Mutating a nanobody against a Bradyrhizobium DUF3072 protein

The target was a DUF3072 domain-containing protein from Bradyrhizobium: MSMAAVKFGGVTERIQGQMTRAQAARLRSLAEEAYQPNQYARDLTFEEAERRINSLRAEIALADSF

The starting nanobody, numbered sequentially like the target, was: QLQLVESGGGLVQAGGSLRLSCTASGRISIMGWFRQGPGKEREFVASIRWSTGSTYYADSVKGRFTISRDNAKNTLYLQMNSLKSEDTAVYYCAKAENPGLPLRLLSVGSIDVWGKGTRVTVSS

Predicted starting complex, target first:
Amino acid sequence: MSMAAVKFGGVTERIQGQMTRAQAARLRSLAEEAYQPNQYARDLTFEEAERRINSLRAEIALADSF
Amino acid sequence: QLQLVESGGGLVQAGGSLRLSCTASGRISIMGWFRQGPGKEREFVASIRWSTGSTYYADSVKGRFTISRDNAKNTLYLQMNSLKSEDTAVYYCAKAENPGLPLRLLSVGSIDVWGKGTRVTVSS
């Protein structure tokens, strides 16, 4: 686990980790597969990269279900 | 040239089971199994999208065959249950590198790399 939550003045603020090398490789491949190359970017957070990975996987799986 | 290595074929009695394996190298988007029976054209059996694990089956094998993959080993499998004499064929591992190809449209013409095939004979 490369991410943790940190509290400042009663407000919880996540310490944002950078997208991992594994996430980047996976996201790049999925973006190409889904014909959405703009979904890959170098400076994504771990959380945003994961969100895009999950979204692309869902779109690809839905397209195969018809 | 040859990026696909099949194994697991053999002689089996009707009603029996076999598991085919295929070790792949290089880029994988979609993989599948095709077969060619005596005097017949090569025909689609099953396909899997590597990224999602989604699968698609020919009607003749649905419910009896299961395609699967192991991402860590780059290995494709075909579990064949309830085998019939009509399943007698050379089975080919196949790879399509086009990431945009829908699974249901995988055909002989869409395959970029073929294996050498493994023979399955189902006896009565």
């Amino acid at each position: 686990m490369s991410m943790a939550a940190v509290k400042f003045g009663g407000v919880t603020e996540r310490i944002q980790g950078q997208m991992t090398r594994a996430q980047a490789a996976r996201l790049r491949s999925l973006a190409e597969e889904a014909y959405q190359p703009n979904q890959y970017a170098r400076d994504l957070t771990f959380e945003e990269a994961e969100r895009r990975i999950n979204s692309l996987r869902a779109e690809i799986a839905l397209a195969d279900s018809f | 040239q040859l990026q696909l290595v099949e194994s697991g074929g053999g002689l089996v009695q009707a009603g029996g089971s076999l598991r085919l394996s295929c070790t792949a190298s290089g880029r994988i988007s979609i993989m599948g199994w095709f077969r060619q029976g005596p005097g017949k054209e090569r025909e689609f059996v099953a396909s899997i999208r590597w990224s999602t694990g989604s699968t698609y089956y020919a009607d003749s094998v649905k419910g009896r065959f299961t395609i699967s993959r192991d991402n860590a080993k780059n290995t494709l499998y075909l579990q064949m249950n309830s085998l019939k004499s009509e399943d007698t064929a050379v089975y080919y591992c196949a790879k399509a590198e086009n990431p945009g190809l829908p699974l249901r449209l995988l055909s002989v013409g869409s395959i970029d790399v073929w294996g050498k095939g493994t023979r399955v004979t189902v006896s009565s």

All structures and binding effects here were computed rather than measured, and they may be mistaken.

The first variant put leucine in place of the nanobody's Arg27, threonine in place of Leu103 and lysine in place of Arg104. Predicted binding was sharply reduced relative to the parent, the best design so far. Arg27 had made no steady contact, but Leu103 had rested against the target's Asp64 with a backbone hydrogen bond, and Arg104 against the target's Phe66. The variant could not be placed reliably, so its new contacts were unknown.

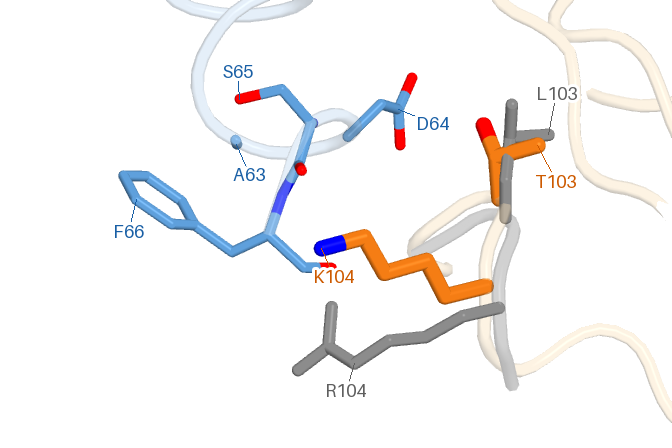
Lys104 and Thr103 overlaid on the parent's pose near target Ala63, Asp64, Ser65 and Phe66, with old side chains gray, new ones orange and target residues blue. Here and below, any dashes link polar atoms that lie close in one sampled model; the text follows the consensus of the predictions, so the two can differ.

Glutamate in place of Arg27, aspartate in place of Thr52 and arginine in place of Pro102 made the nanobody far less likely to bind, by the model. Thr52 had lain against the target's Ile60 and Ala61, while Pro102 had grazed its Asp64. No dependable structure emerged, though a charge beside that nonpolar pair was one plausible cost.

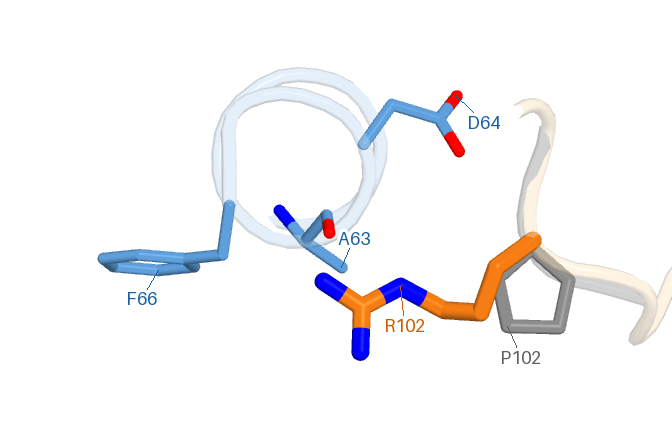
Arginine in place of Pro102, overlaid on the parent's pose near target Ala63, Asp64 and Phe66.

With leucine in place of Arg27, aspartate in place of Ser54 and phenylalanine in place of Asn98, the nanobody was disfavored by the calculation. Ser54 had sat against the target's Asp64, and Asn98 had brushed its Tyr35. The two aspartates may have repelled each other, but the new pose was uncertain.

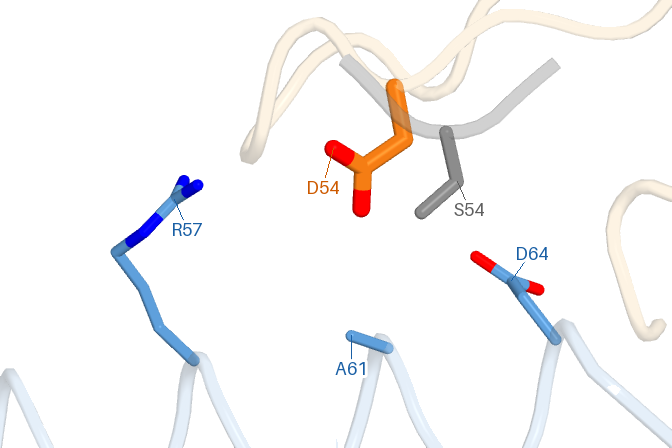
Aspartate in place of Ser54, with target Arg57, Ala61 and Asp64.

Histidine in place of the nanobody's Arg49, lysine in place of Ser54 and isoleucine in place of Arg104 were predicted to diminish binding greatly. All three original residues had touched the target, Arg49 forming salt bridges to its Glu33 and Asp64. The variant had no clear pose, but a shorter, mostly neutral histidine would be unlikely to keep both bridges.

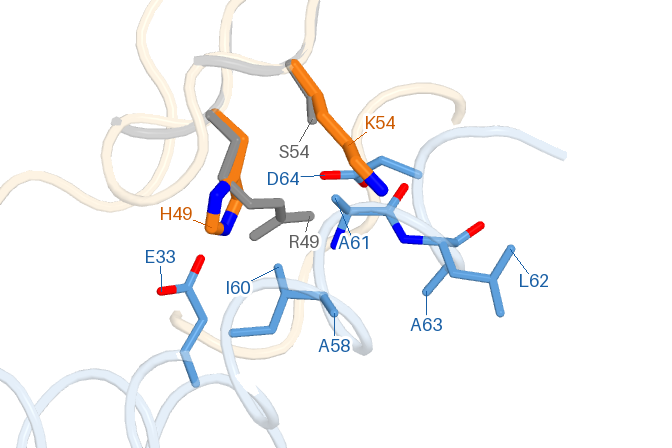
His49 and Lys54 overlaid on the parent's pose, with target residues including Glu33, Ile60 and Asp64.

For glycine in place of the nanobody's Arg49, threonine in place of Ser51 and alanine in place of Gly100, the predicted effect was strongly negative. Glycine removed the bridging side chain. Ser51 had hydrogen-bonded to the target's Glu33 and Arg57, and Gly100 had skimmed its Glu33 and Tyr35. The new arrangement was unresolved, and any of the three could have contributed.

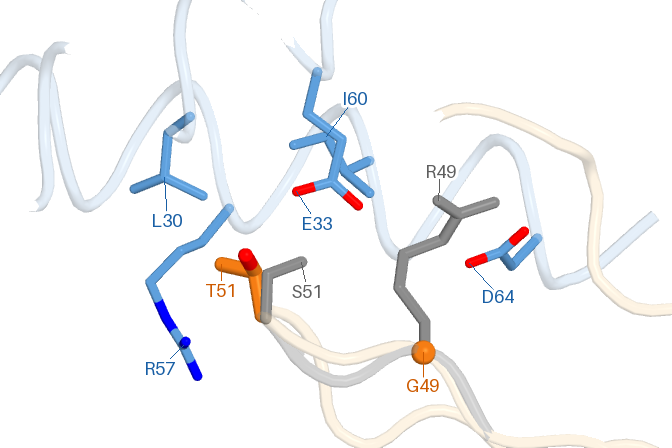
Gly49 and Thr51 overlaid on the parent's pose near target Leu30, Glu33, Arg57, Ile60 and Asp64.

Lysine in place of Gly100, on its own, reduced the nanobody's predicted binding. The glycine had only light contact with the target's Glu33 and Tyr35, and the lysine could not be located with confidence. In this parent, the loop may have had trouble accommodating a side chain there.

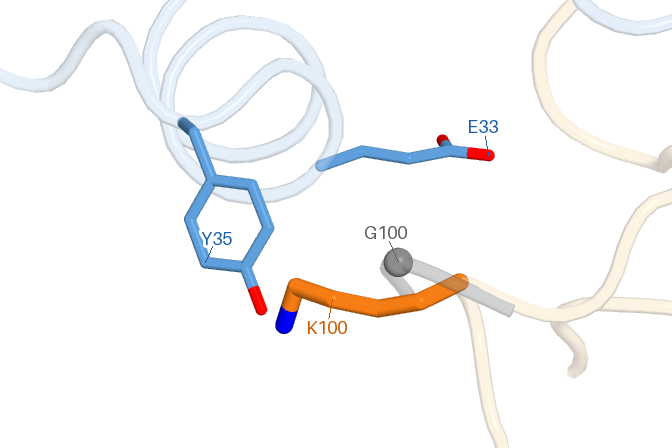
Lysine in place of Gly100, with target Glu33 and Tyr35.

Aspartate in place of the nanobody's Asn98 was heavily disfavored by the calculation and left no trustworthy pose. The asparagine's faint contact with the target's Tyr35 did not explain so large an effect. Since the two side chains are nearly the same shape, negative charge near an acidic site was a reasonable suspect.

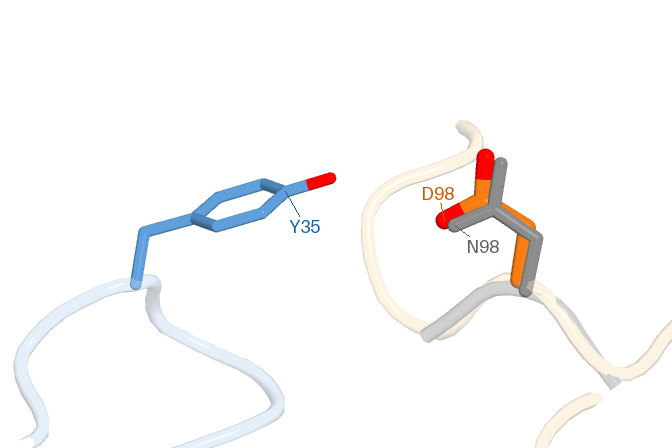
Aspartate in place of Asn98, overlaid on the parent's pose near target Tyr35.

Histidine in place of the nanobody's Arg27 left predicted binding essentially unchanged. Neither residue held a steady contact with the target, and the mutation was not kept.

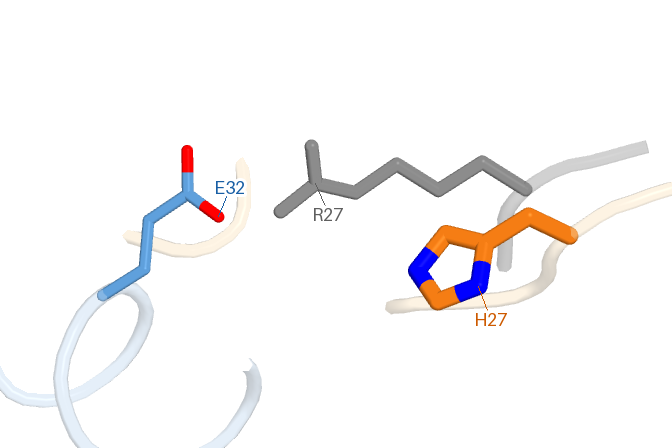
Histidine in place of Arg27, with target Glu32.

Tyrosine in place of Arg49 made the nanobody much less likely to bind, by the model. Arginine had lain along the target's Ile60 and Asp64 while pairing with both Glu33 and Asp64. Tyrosine offers bulk and a hydroxyl but no positive charge, so the salt bridges probably mattered, although the variant's placement was uncertain.

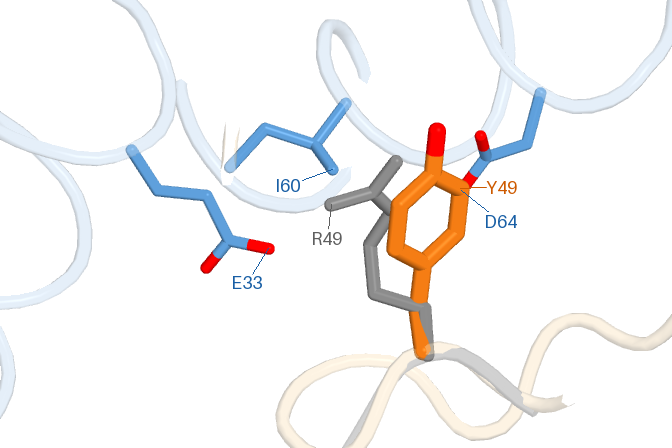
Tyrosine in place of Arg49, overlaid on the parent's pose near target Glu33, Ile60 and Asp64.

Threonine in place of the nanobody's Ser51 had a negative predicted effect. Serine had made a hydrogen bond to the target's Glu33 and a backbone hydrogen bond to its Arg57. Threonine keeps the hydroxyl, so its extra methyl group may have crowded the site, though there was no firm structure to check.

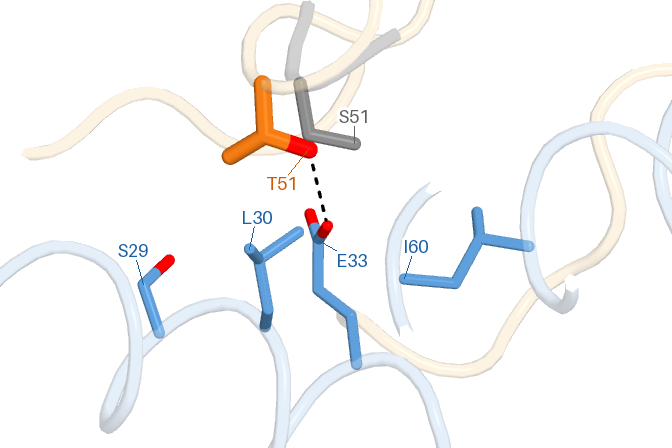
Threonine in place of Ser51, with target Ser29, Leu30, Glu33 and Ile60.

Glycine in place of the nanobody's Thr52, leucine in place of Gly100 and proline in place of Val108 greatly reduced predicted binding. The side chain against the target's Ile60 and Ala61 was gone, and a bulky one replaced the glycine near its Tyr35. Val108 had no steady contact, but proline can reshape a loop. With no settled pose, the causes stayed entangled.

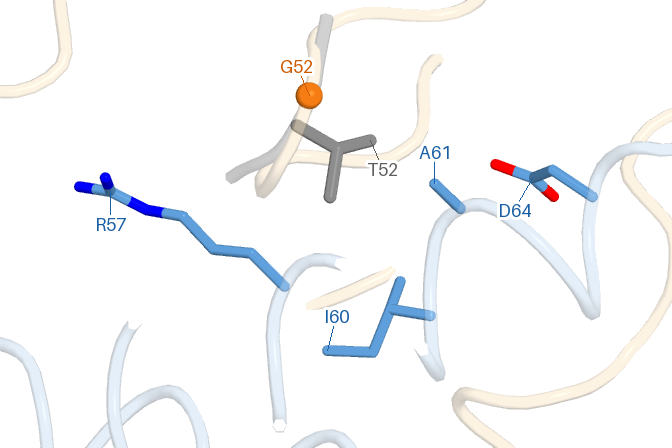
Glycine in place of Thr52, with target Arg57, Ile60, Ala61 and Asp64.

Glutamate in place of the nanobody's Thr52 was predicted to diminish binding severely. Its contacts could not be assigned, but a long, charged side chain probably suited the target's nonpolar Ile60 and Ala61 poorly, especially with Asp64 one helical turn away.

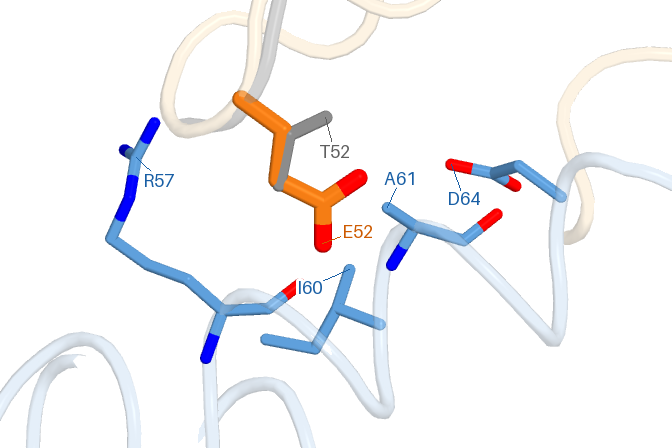
Glutamate in place of Thr52, overlaid on the parent's pose near target Arg57, Ile60, Ala61 and Asp64.

Aspartate in place of Arg104 was disfavored by the calculation, so the starting nanobody was still the parent. Arginine's long chain and flat, positive tip suit an aromatic neighbor such as the target's Phe66. A short acid would presumably lose that fit, though the variant's position was unclear.

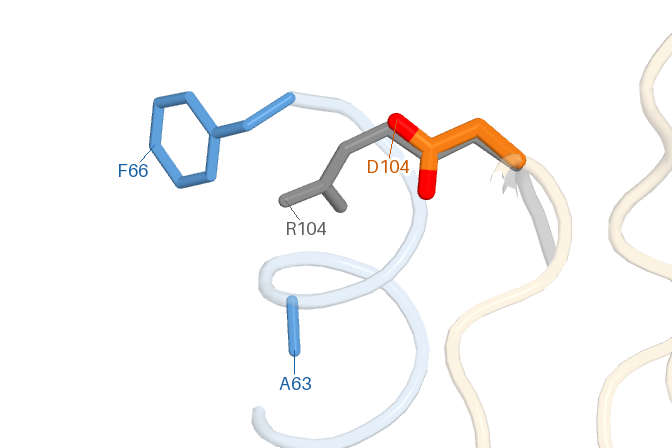
Aspartate in place of Arg104, overlaid on the parent's pose near target Ala63 and Phe66.

Tyrosine in place of the nanobody's Ser29, lysine in place of Gly100 and arginine in place of Leu105 were predicted to boost binding, and this variant became the parent. Tyr29 leaned on the target's Glu33, where serine had made no lasting contact, and Lys100 lay against the target's Tyr35, which glycine had only grazed. Position 105 had no steady contact before or after. Elsewhere, the nanobody's Arg27 gained a hydrogen bond to the target's Ser29, and its Ser54 left the target's Asp64. Lys100 alone had been disfavored, so its companions apparently either outweighed its cost or changed how it fit.

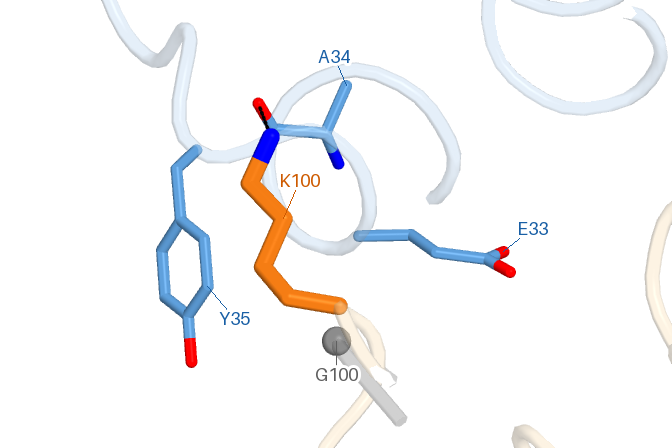
Lysine in place of Gly100, with target Glu33, Ala34 and Tyr35.

Isoleucine in place of the nanobody's Leu101 improved predicted binding and was carried forward. Both residues only brushed the target's Asp64, so the contacts did not explain the gain.

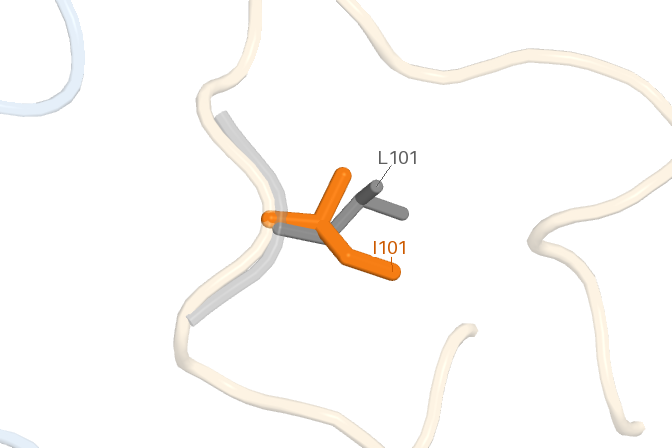
Isoleucine in place of Leu101, with no target residue close enough to draw.

Lysine in place of Leu103 made the nanobody more likely to bind, by the model, and was kept. Lysine preserved leucine's packing and backbone hydrogen bond with the target's Asp64 and added a salt bridge to it, a likely source of the gain. The nanobody's Pro102 also settled against the target's Asp64 and Phe66, and its Arg105 against Phe66, while its Thr52 lost touch with the target's Ile60.

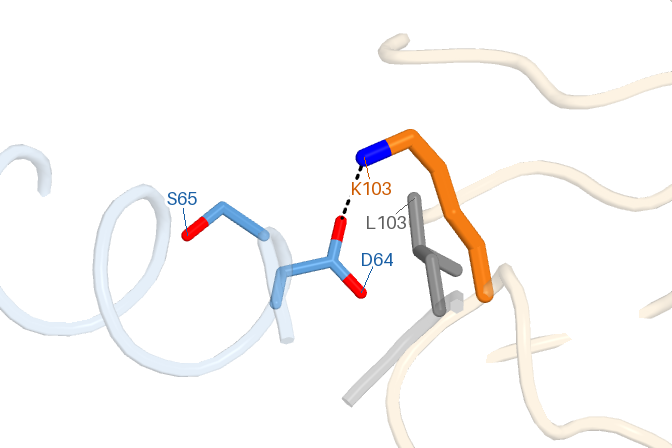
Lysine in place of Leu103, with target Asp64 and Ser65.

That variant was the best overall, carrying Tyr29, Lys100, Ile101, Lys103 and Arg105. The calculation favored it far above the start, with moderate confidence in the predicted interface.

Its sequence was: QLQLVESGGGLVQAGGSLRLSCTASGRIYIMGWFRQGPGKEREFVASIRWSTGSTYYADSVKGRFTISRDNAKNTLYLQMNSLKSEDTAVYYCAKAENPKIPKRRLSVGSIDVWGKGTRVTVSS

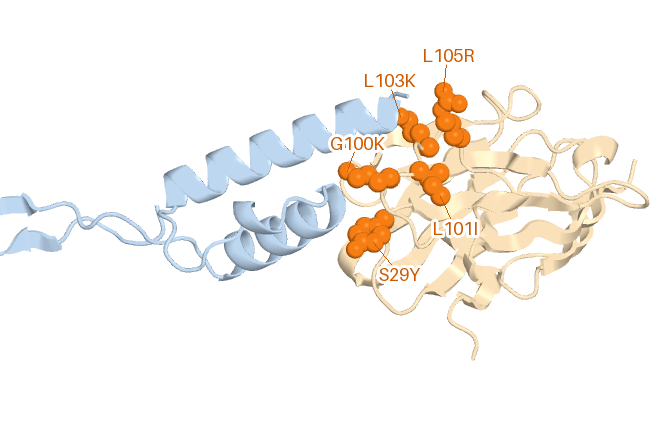
The whole final complex, with the target pale blue, the nanobody pale orange and side chains that differ from the start as orange spheres.

Against this target, the predictions favored positive side chains that could reach its Glu33 and Asp64. The nanobody's Arg49 bridged both acids, and its Lys103 paired with Asp64. A small hydroxyl residue, Ser51, hydrogen-bonded to the target's Glu33, with the rings of the nanobody's Tyr29 and Pro99 packed alongside, while its Arg27 reached the target's Ser29.

At the target's aromatic loop residues, the favored design used long basic side chains: Lys100 against Tyr35, and Arg104 and Arg105 against Phe66, each also hydrogen-bonding to the target's backbone. Tyr29, Lys100 and Arg105 were favored only as a set, and isoleucine was preferred to leucine at 101 for no evident reason. The predictions argued against replacing the nanobody's Arg49, adding a methyl branch at 51, or putting an acid at 52, 98 or 104.